Substitutions in a nanobody directed at a VRR-NUC domain-containing protein

The target is a VRR-NUC domain-containing protein from Bacillota.

Target sequence: MLEKELEGLLREETRRQGGRCFKWTSPGNTGVPDRIVILPKGKVGFVELKQAGKKPTRNQVLQLNRLLKLGCRVYLLDREVDIKEVLADIAKGGRPGARWKEQRL

Starting nanobody, numbered sequentially along the chain: QVQLQESGGGLVQAGGSLRLSCAASERIFRRYFIGWYRQAPGKEREFVATIIPSGYTYYADSVKGRFTISRDNAKNTVYLQMNSLKPEDTAVYYCAAIYYDDDDYTEYWGQGTQVTVSS

Backbone model:
């Protein structure tokens, strides 16, 4: 599956759950996650998309870890089958639990 | 102006098959995610299947293995082949087309076609 296709499916499922999936850039901050997912009741997660088997760049890892240290929900998404679990985890809100460490860097 | 035109609904016995069609304008067909949703009486509308312009397909768990979504580029038409139908599949089926811009989306919905599966 191409990264663009995976992005489209993430956006589809986010929309179906009443949320928005925004493209995110931060000038001067190379490697920020591709997408900000916002679900109803202000549930926010940052999602880095990768084609299956691809790894984030060093700058992407640094930015993801900075967001994690600040208490944000952060995800690396490389399979369509994980989309619903990622969105369900975002919908929990608050600080992320230990359970989703396998989706982190 | 009609952007999506559905057809193919009807009455069928359990275990039977139906094929729904969604004819779209070339503009919609070429760029939009086109899919099927259904709503049974007293229930919320639920996702059934979607096909993206590249031809990739995605299904709700409740229909995976029984339903197949496909596209015919020559006719600008998306099909939903529904096999092994169950009474639980009884609903109004809606075709929807979703275009994703950078930050937003545009959606069109068909008027719906009734599918009734008798036991």

Every structure and every verdict on binding comes from a prediction of the interface, not from measurement.

The first round makes I52V in the binder's CDR2, and the calculation favors it. I52 rests against target E5, whereas the shorter valine meets both E5 and L9, which suggests a better fit against this helix. Binder Y37, S54 and Y56 gain hydrogen bonds to target R16, E5 and the M1 backbone, respectively, although Y56 gives up target L9 and E80. This variant becomes the reference, the best design so far, on which each round builds until another displaces it.

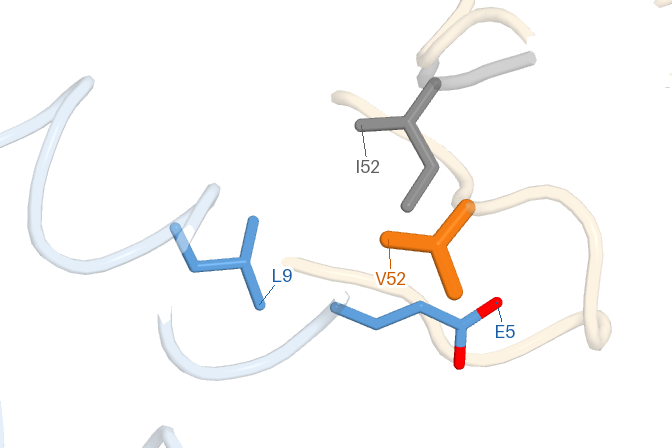
I52V beside target E5 and L9, with the old side chain in gray, the new one in orange and target residues in blue. Throughout, dashed lines are the polar contacts of just the one model drawn; the text goes by what most predictions agree on, which may be fewer bonds.

Round 2 combines Y58F, I98R, Y100F and D102E and is predicted to impair binding severely. Without their hydroxyl groups, binder positions 58 and 100 keep most of their packing but lose hydrogen bonds to target E13 and R15, respectively. A new salt bridge from R98 to target E12 and an added backbone hydrogen bond from E102 to target R11 evidently do not compensate. The hydroxyls may matter, but no substitution is isolated here.

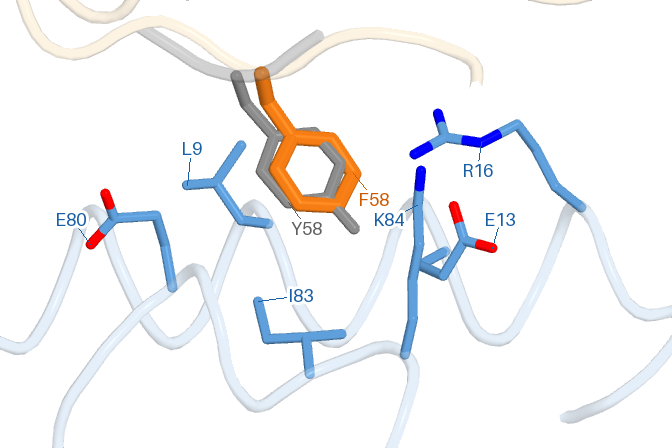
Y58F with target L9, E13, R16, E80, I83 and K84.

In round 3, E107Y in CDR3 leaves the expected affinity about unchanged. The glutamate only grazes target R15, while the tyrosine hydrogen bonds to both E12 and R15. Binder D61 gains contact with target K84, but Y100 loses its packing against target R11 and Y105 its hydrogen bond to R15. Gains and losses appear to cancel, and the reference stands.

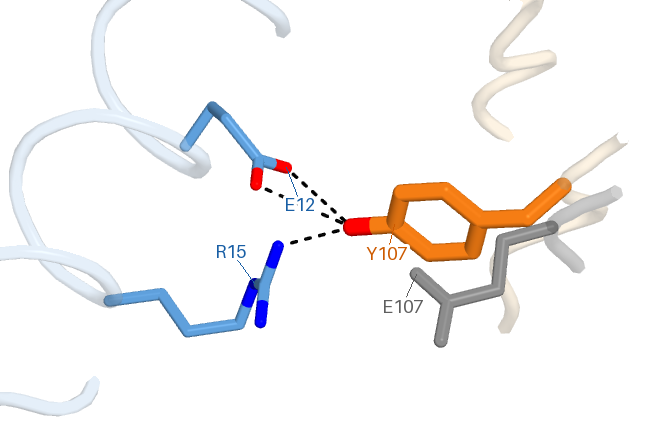
E107Y with target E12 and R15.

T50H, Y59E, D104Q and E107W, made together in round 4, are strongly disfavored by the calculation. In the reference, binder T50 lightly contacts target L9 and E12, E107 lies near target R15, and the backbones of Y59 and D104 bond to target K84 and R11. The variant cannot be placed reliably on the target. Crowding by the larger histidine or tryptophan is conceivable, but there are no new contacts to test that idea.

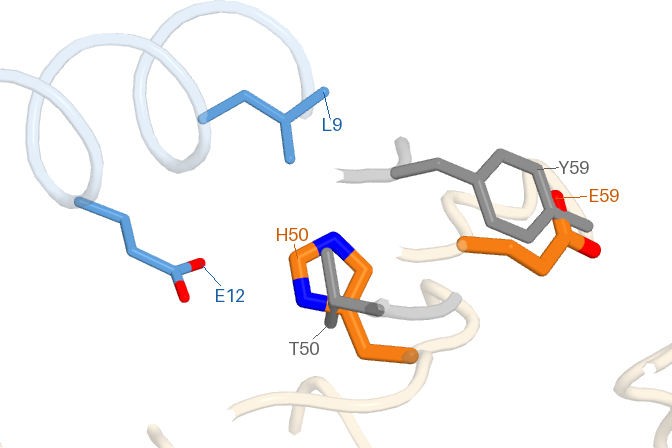
T50H and Y59E with target L9 and E12.

Round 5 introduces Y105L in CDR3, which is expected to reduce affinity. The tyrosine both lies against target R15 and hydrogen bonds to it. Leucine preserves the packing but has no polar group for the bond, and binder Y37 also loses its hydrogen bond to target R16. These losses plausibly explain the result in this background, and Y105 stays.

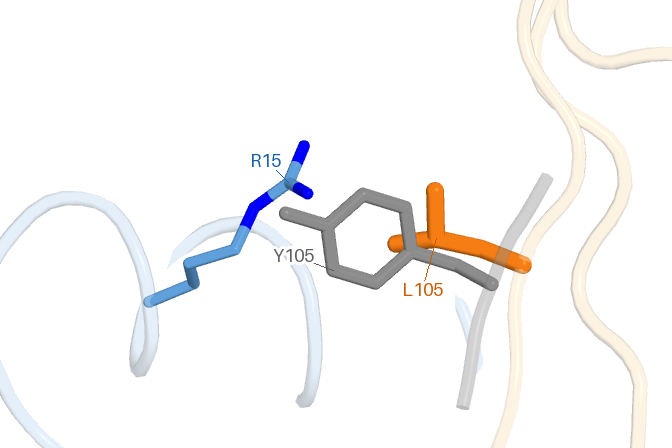
Y105L with target R15.

The calculation heavily disfavors the set in round 6: Y58N, Y100L, D101L and D104P. It removes the binder rings that cover target L9, E80 and K84 on one side and G8, R11 and E12 on the other. It also puts proline, which restricts the backbone and lacks an amide hydrogen, at a position whose backbone bonds to target R11. Any of these could be costly, but no dependable model of the complex emerges to distinguish them.

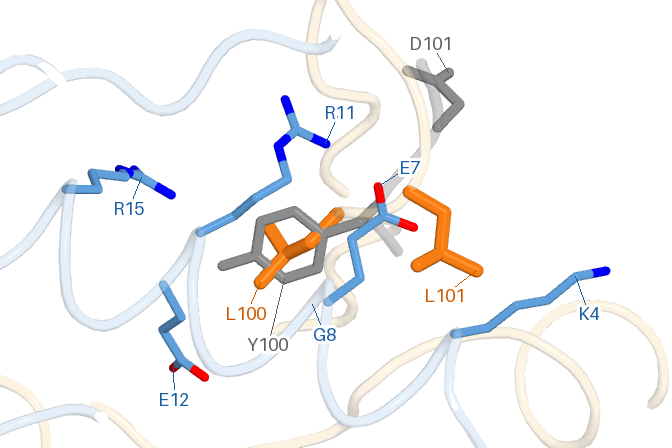
Y100L and D101L with target K4, E7, G8, R11, E12 and R15.

Round 7 pairs D101S with Y105Q and is predicted to impair binding. Serine retains the backbone hydrogen bond from position 101 to target R11. Glutamine, however, only brushes target R11 and R15, where tyrosine offers R15 both a broad surface and a hydrogen bond, and the bond from binder Y37 to target R16 again disappears. Position 105 is the likelier source of the loss, though the pair does not prove it.

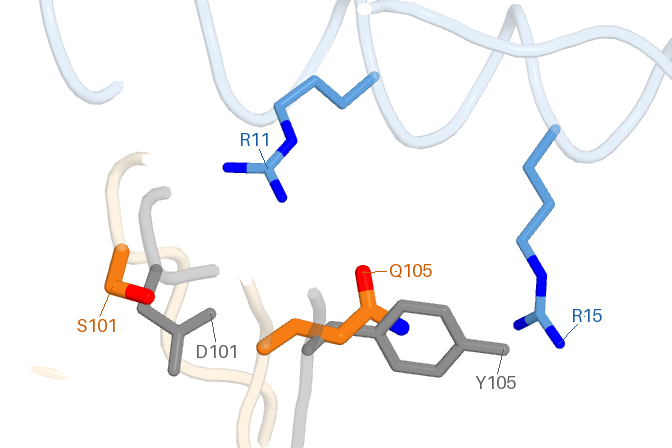
Y105Q and D101S with target R11 and R15.

Round 8 brings together Y32F, Y56S, I98V and Y105L and is predicted to improve binding. Binder position 32 has no persistent target contact with either ring. S56 stays against target M1 without the former hydrogen bond, V98 merely skims target E12, and L105 again keeps only the packing against target R15. Binder D104 also loses its backbone bond to target R11. The contacts therefore do not explain the gain. Since Y105L alone is disfavored, its companions presumably outweigh or alter its effect. All four substitutions pass into the new reference.

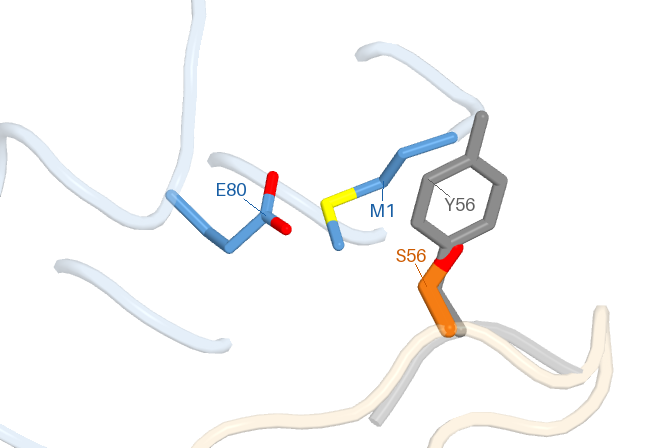
Y56S with target M1 and E80.

V52Q, in round 9, is expected to reduce affinity sharply. Valine fits against target E5 and L9, and with glutamine the calculation finds no trustworthy arrangement of the two proteins. A longer, polar side chain probably suits the neighborhood of the target leucine poorly.

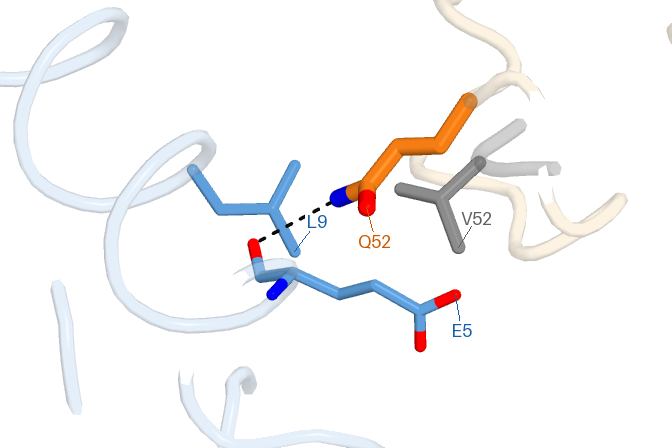
V52Q with target E5 and L9.

In round 10, V52S and D104A are strongly disfavored by the calculation. Serine hydrogen bonds to target E5 but no longer reaches L9, while position 104 remains at the margin of target R11. Binder F33 loses contact with target G8, Y58 with target K84, and E107 loses the salt bridge it makes to target R15 in the current reference. The missing nonpolar contact at position 52 is a reasonable suspect, although D104A may contribute.

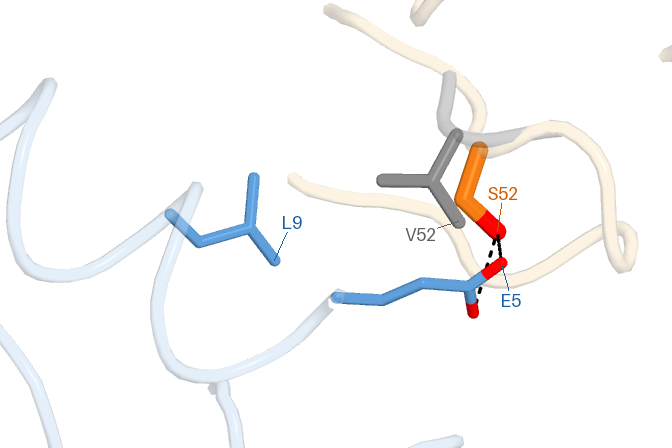
V52S with target E5 and L9.

Round 11 makes V52R, and a large loss of affinity is predicted. Although arginine could in principle pair with target E5, the valine's packing against E5 and L9 gives way to a complex too uncertain to interpret. Taken with the isoleucine, glutamine and serine variants, this suggests a site that prefers a compact hydrophobic group to either length or polarity. V52 is retained.

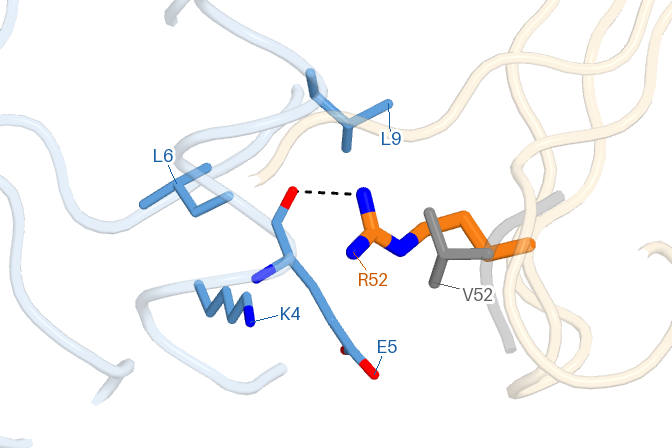
V52R with target K4, E5, L6 and L9.

The CDR1 substitution F33V, in round 12, is predicted to impair binding greatly. The phenylalanine ring lies across target E5, G8 and L9, where the glycine leaves room for a flat group to approach the helix. Valine makes no lasting contact. Binder V52, P53 and Y99 pick up contacts with target M1, E5 and K4, respectively, but L105 comes away from target R15. In this background, the rearrangement apparently fails to replace what the ring provides.

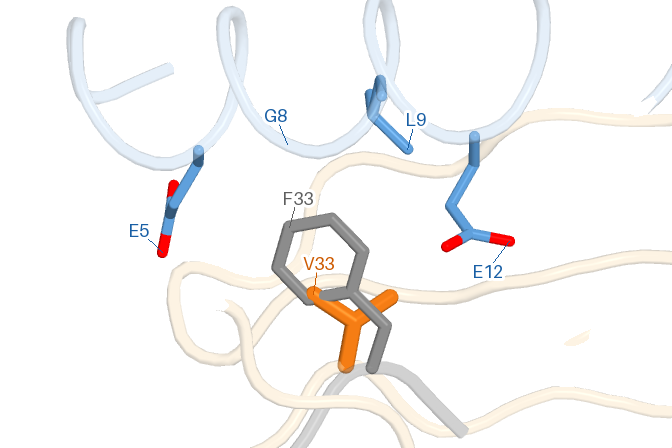
F33V with target E5, G8, L9 and E12.

S56R and D101Y follow in round 13 and are disfavored by the calculation. Arginine keeps the contact with target M1 and adds a salt bridge to target E80, but Y101 loses the backbone hydrogen bond to target R11. The bulky ring may disturb the CDR3 loop by more than the new charge pair repays, though the two effects are not separated.

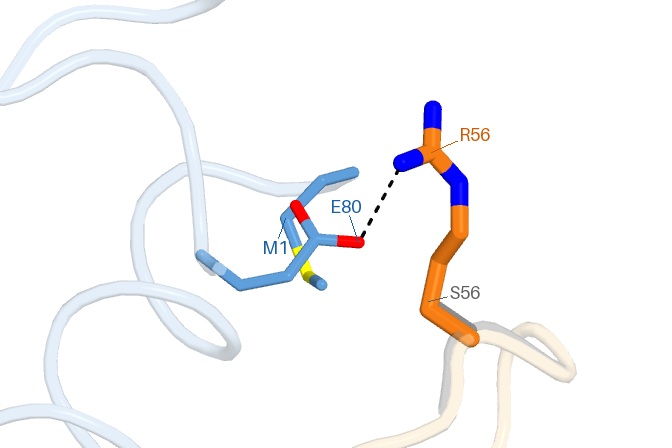
S56R with target M1 and E80.

Round 14, comprising Y58R and D103S, is expected to reduce affinity substantially. Binder Y58 nestles among target L9, E13, E80, I83 and K84 and hydrogen bonds to E13, whereas D103 has only a glancing contact with target R11. The variant yields no reliable binding geometry. Exchanging the well-packed ring for a flexible cation beside a target lysine seems the more probable cause.

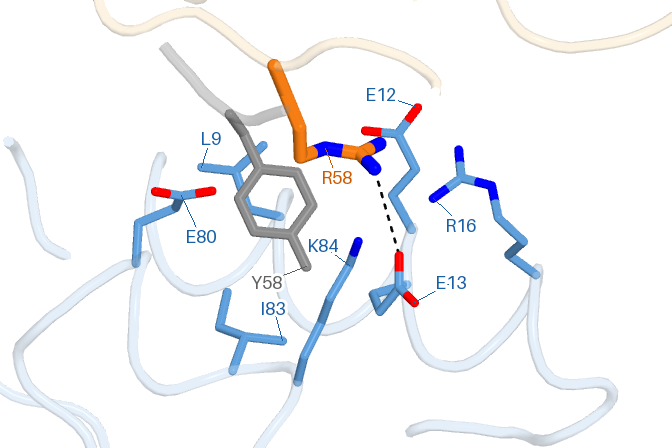
Y58R with target L9, E12, E13, R16, E80, I83 and K84.

The charge reversal E107K in round 15 is predicted to impair binding. The glutamate's salt bridge to target R15 is lost, and lysine scarcely engages target E12. Binder D61 gains contact with target K84, but this apparently does not make up for the broken pair and a positive charge near R15. The reference is unchanged.

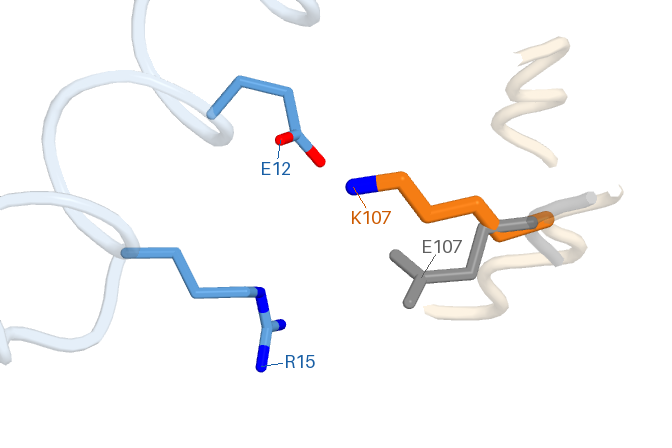
E107K with target E12 and R15.

Round 16 joins F33S to E107Y and is expected to enhance affinity. Serine abandons the ring's contacts with target E5, G8 and L9, while Y107 exchanges the salt bridge to target R15 for packing and a hydrogen bond at E12. Binder P53 and Y100 now lie against target E5, Y100 leaves target R11, and the D103 backbone bonds to R11. One reading is that a very small residue at position 33 lets Y100 settle toward the vacated surface, with Y107 supporting the loop. Given that F33V is strongly disfavored and E107Y is neutral in an earlier background, neither substitution can be credited alone. Both enter the reference.

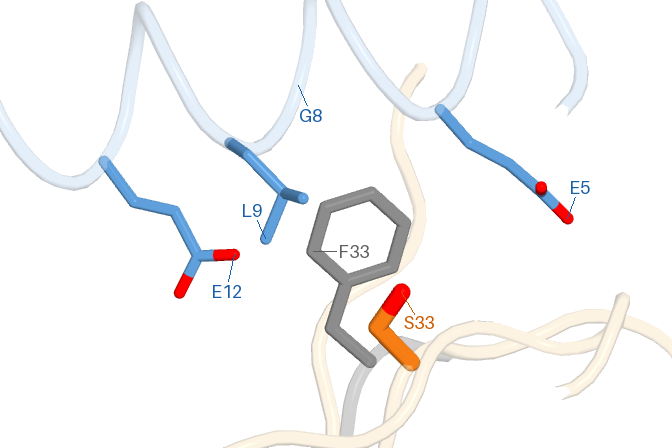
F33S with target E5, G8, L9 and E12.

In round 17, L105Y restores the starting residue, and the calculation strongly disfavors it. Leucine now sits against target R11, E12 and R15, with a backbone hydrogen bond to R15. Tyrosine keeps R11 and E12 but loses R15. Binder Y100 also loses its packing at target E5 and its hydrogen bond to E12, and Y107 its packing at E12. The preference seen in round 5 is thus reversed, perhaps because the rearranged CDR3 no longer accommodates the larger ring.

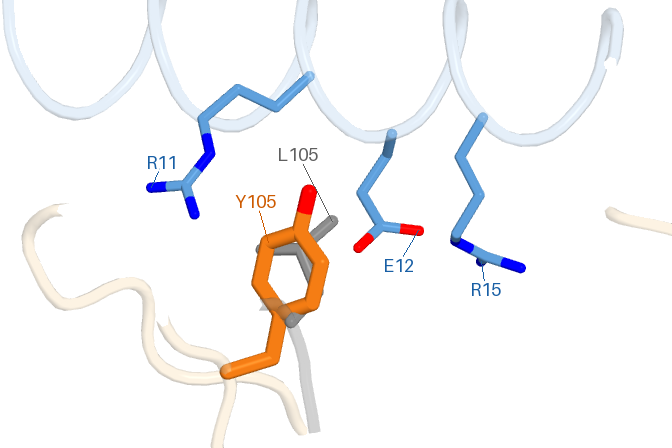
L105Y with target R11, E12 and R15.

The best design overall is the reference from round 16, which carries Y32F, F33S, I52V, Y56S, I98V, Y105L and E107Y. Its interface is modelled with confidence, and it is predicted to bind far better than the starting nanobody.

Final sequence: QVQLQESGGGLVQAGGSLRLSCAASERIFRRFSIGWYRQAPGKEREFVATIVPSGSTYYADSVKGRFTISRDNAKNTVYLQMNSLKPEDTAVYYCAAVYYDDDDLTYYWGQGTQVTVSS

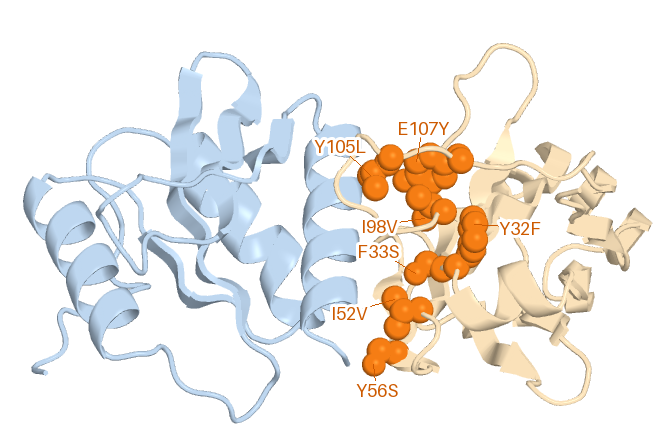
The whole final complex, with the target in pale blue, the binder in pale orange and side chains that differ from the start as orange spheres.

The predictions favor a binder that covers the target helix from E5 to R16 and reaches across to E80, I83 and K84. In CDR2, they favor a compact hydrophobic valine at position 52 against target E5 and L9, with P53 and S54 also engaging E5. Tyrosine at position 58 supplies a ring between the helices and a hydroxyl for target E13; every variant replacing it fares much worse, though always with other substitutions present. Binder Y37 and F47 hold target R16, while the Y59 backbone and the acidic D61 hold target K84.

In CDR3, the favored arrangement directs the tyrosines at positions 100 and 107 to target E12, the backbones of D101 and D103 to target R11, and leucine 105 against target R11, E12 and R15. Binder positions 33, 105 and 107 appear to depend on their surroundings, so their serine, leucine and tyrosine are best kept as a set. The calculations argue against polar or long side chains at position 52, F33V on its own, lysine at 107, and tyrosine at 105 once S33 and Y107 are present. They also discourage adding salt bridges in combinations that sacrifice existing hydrogen bonds.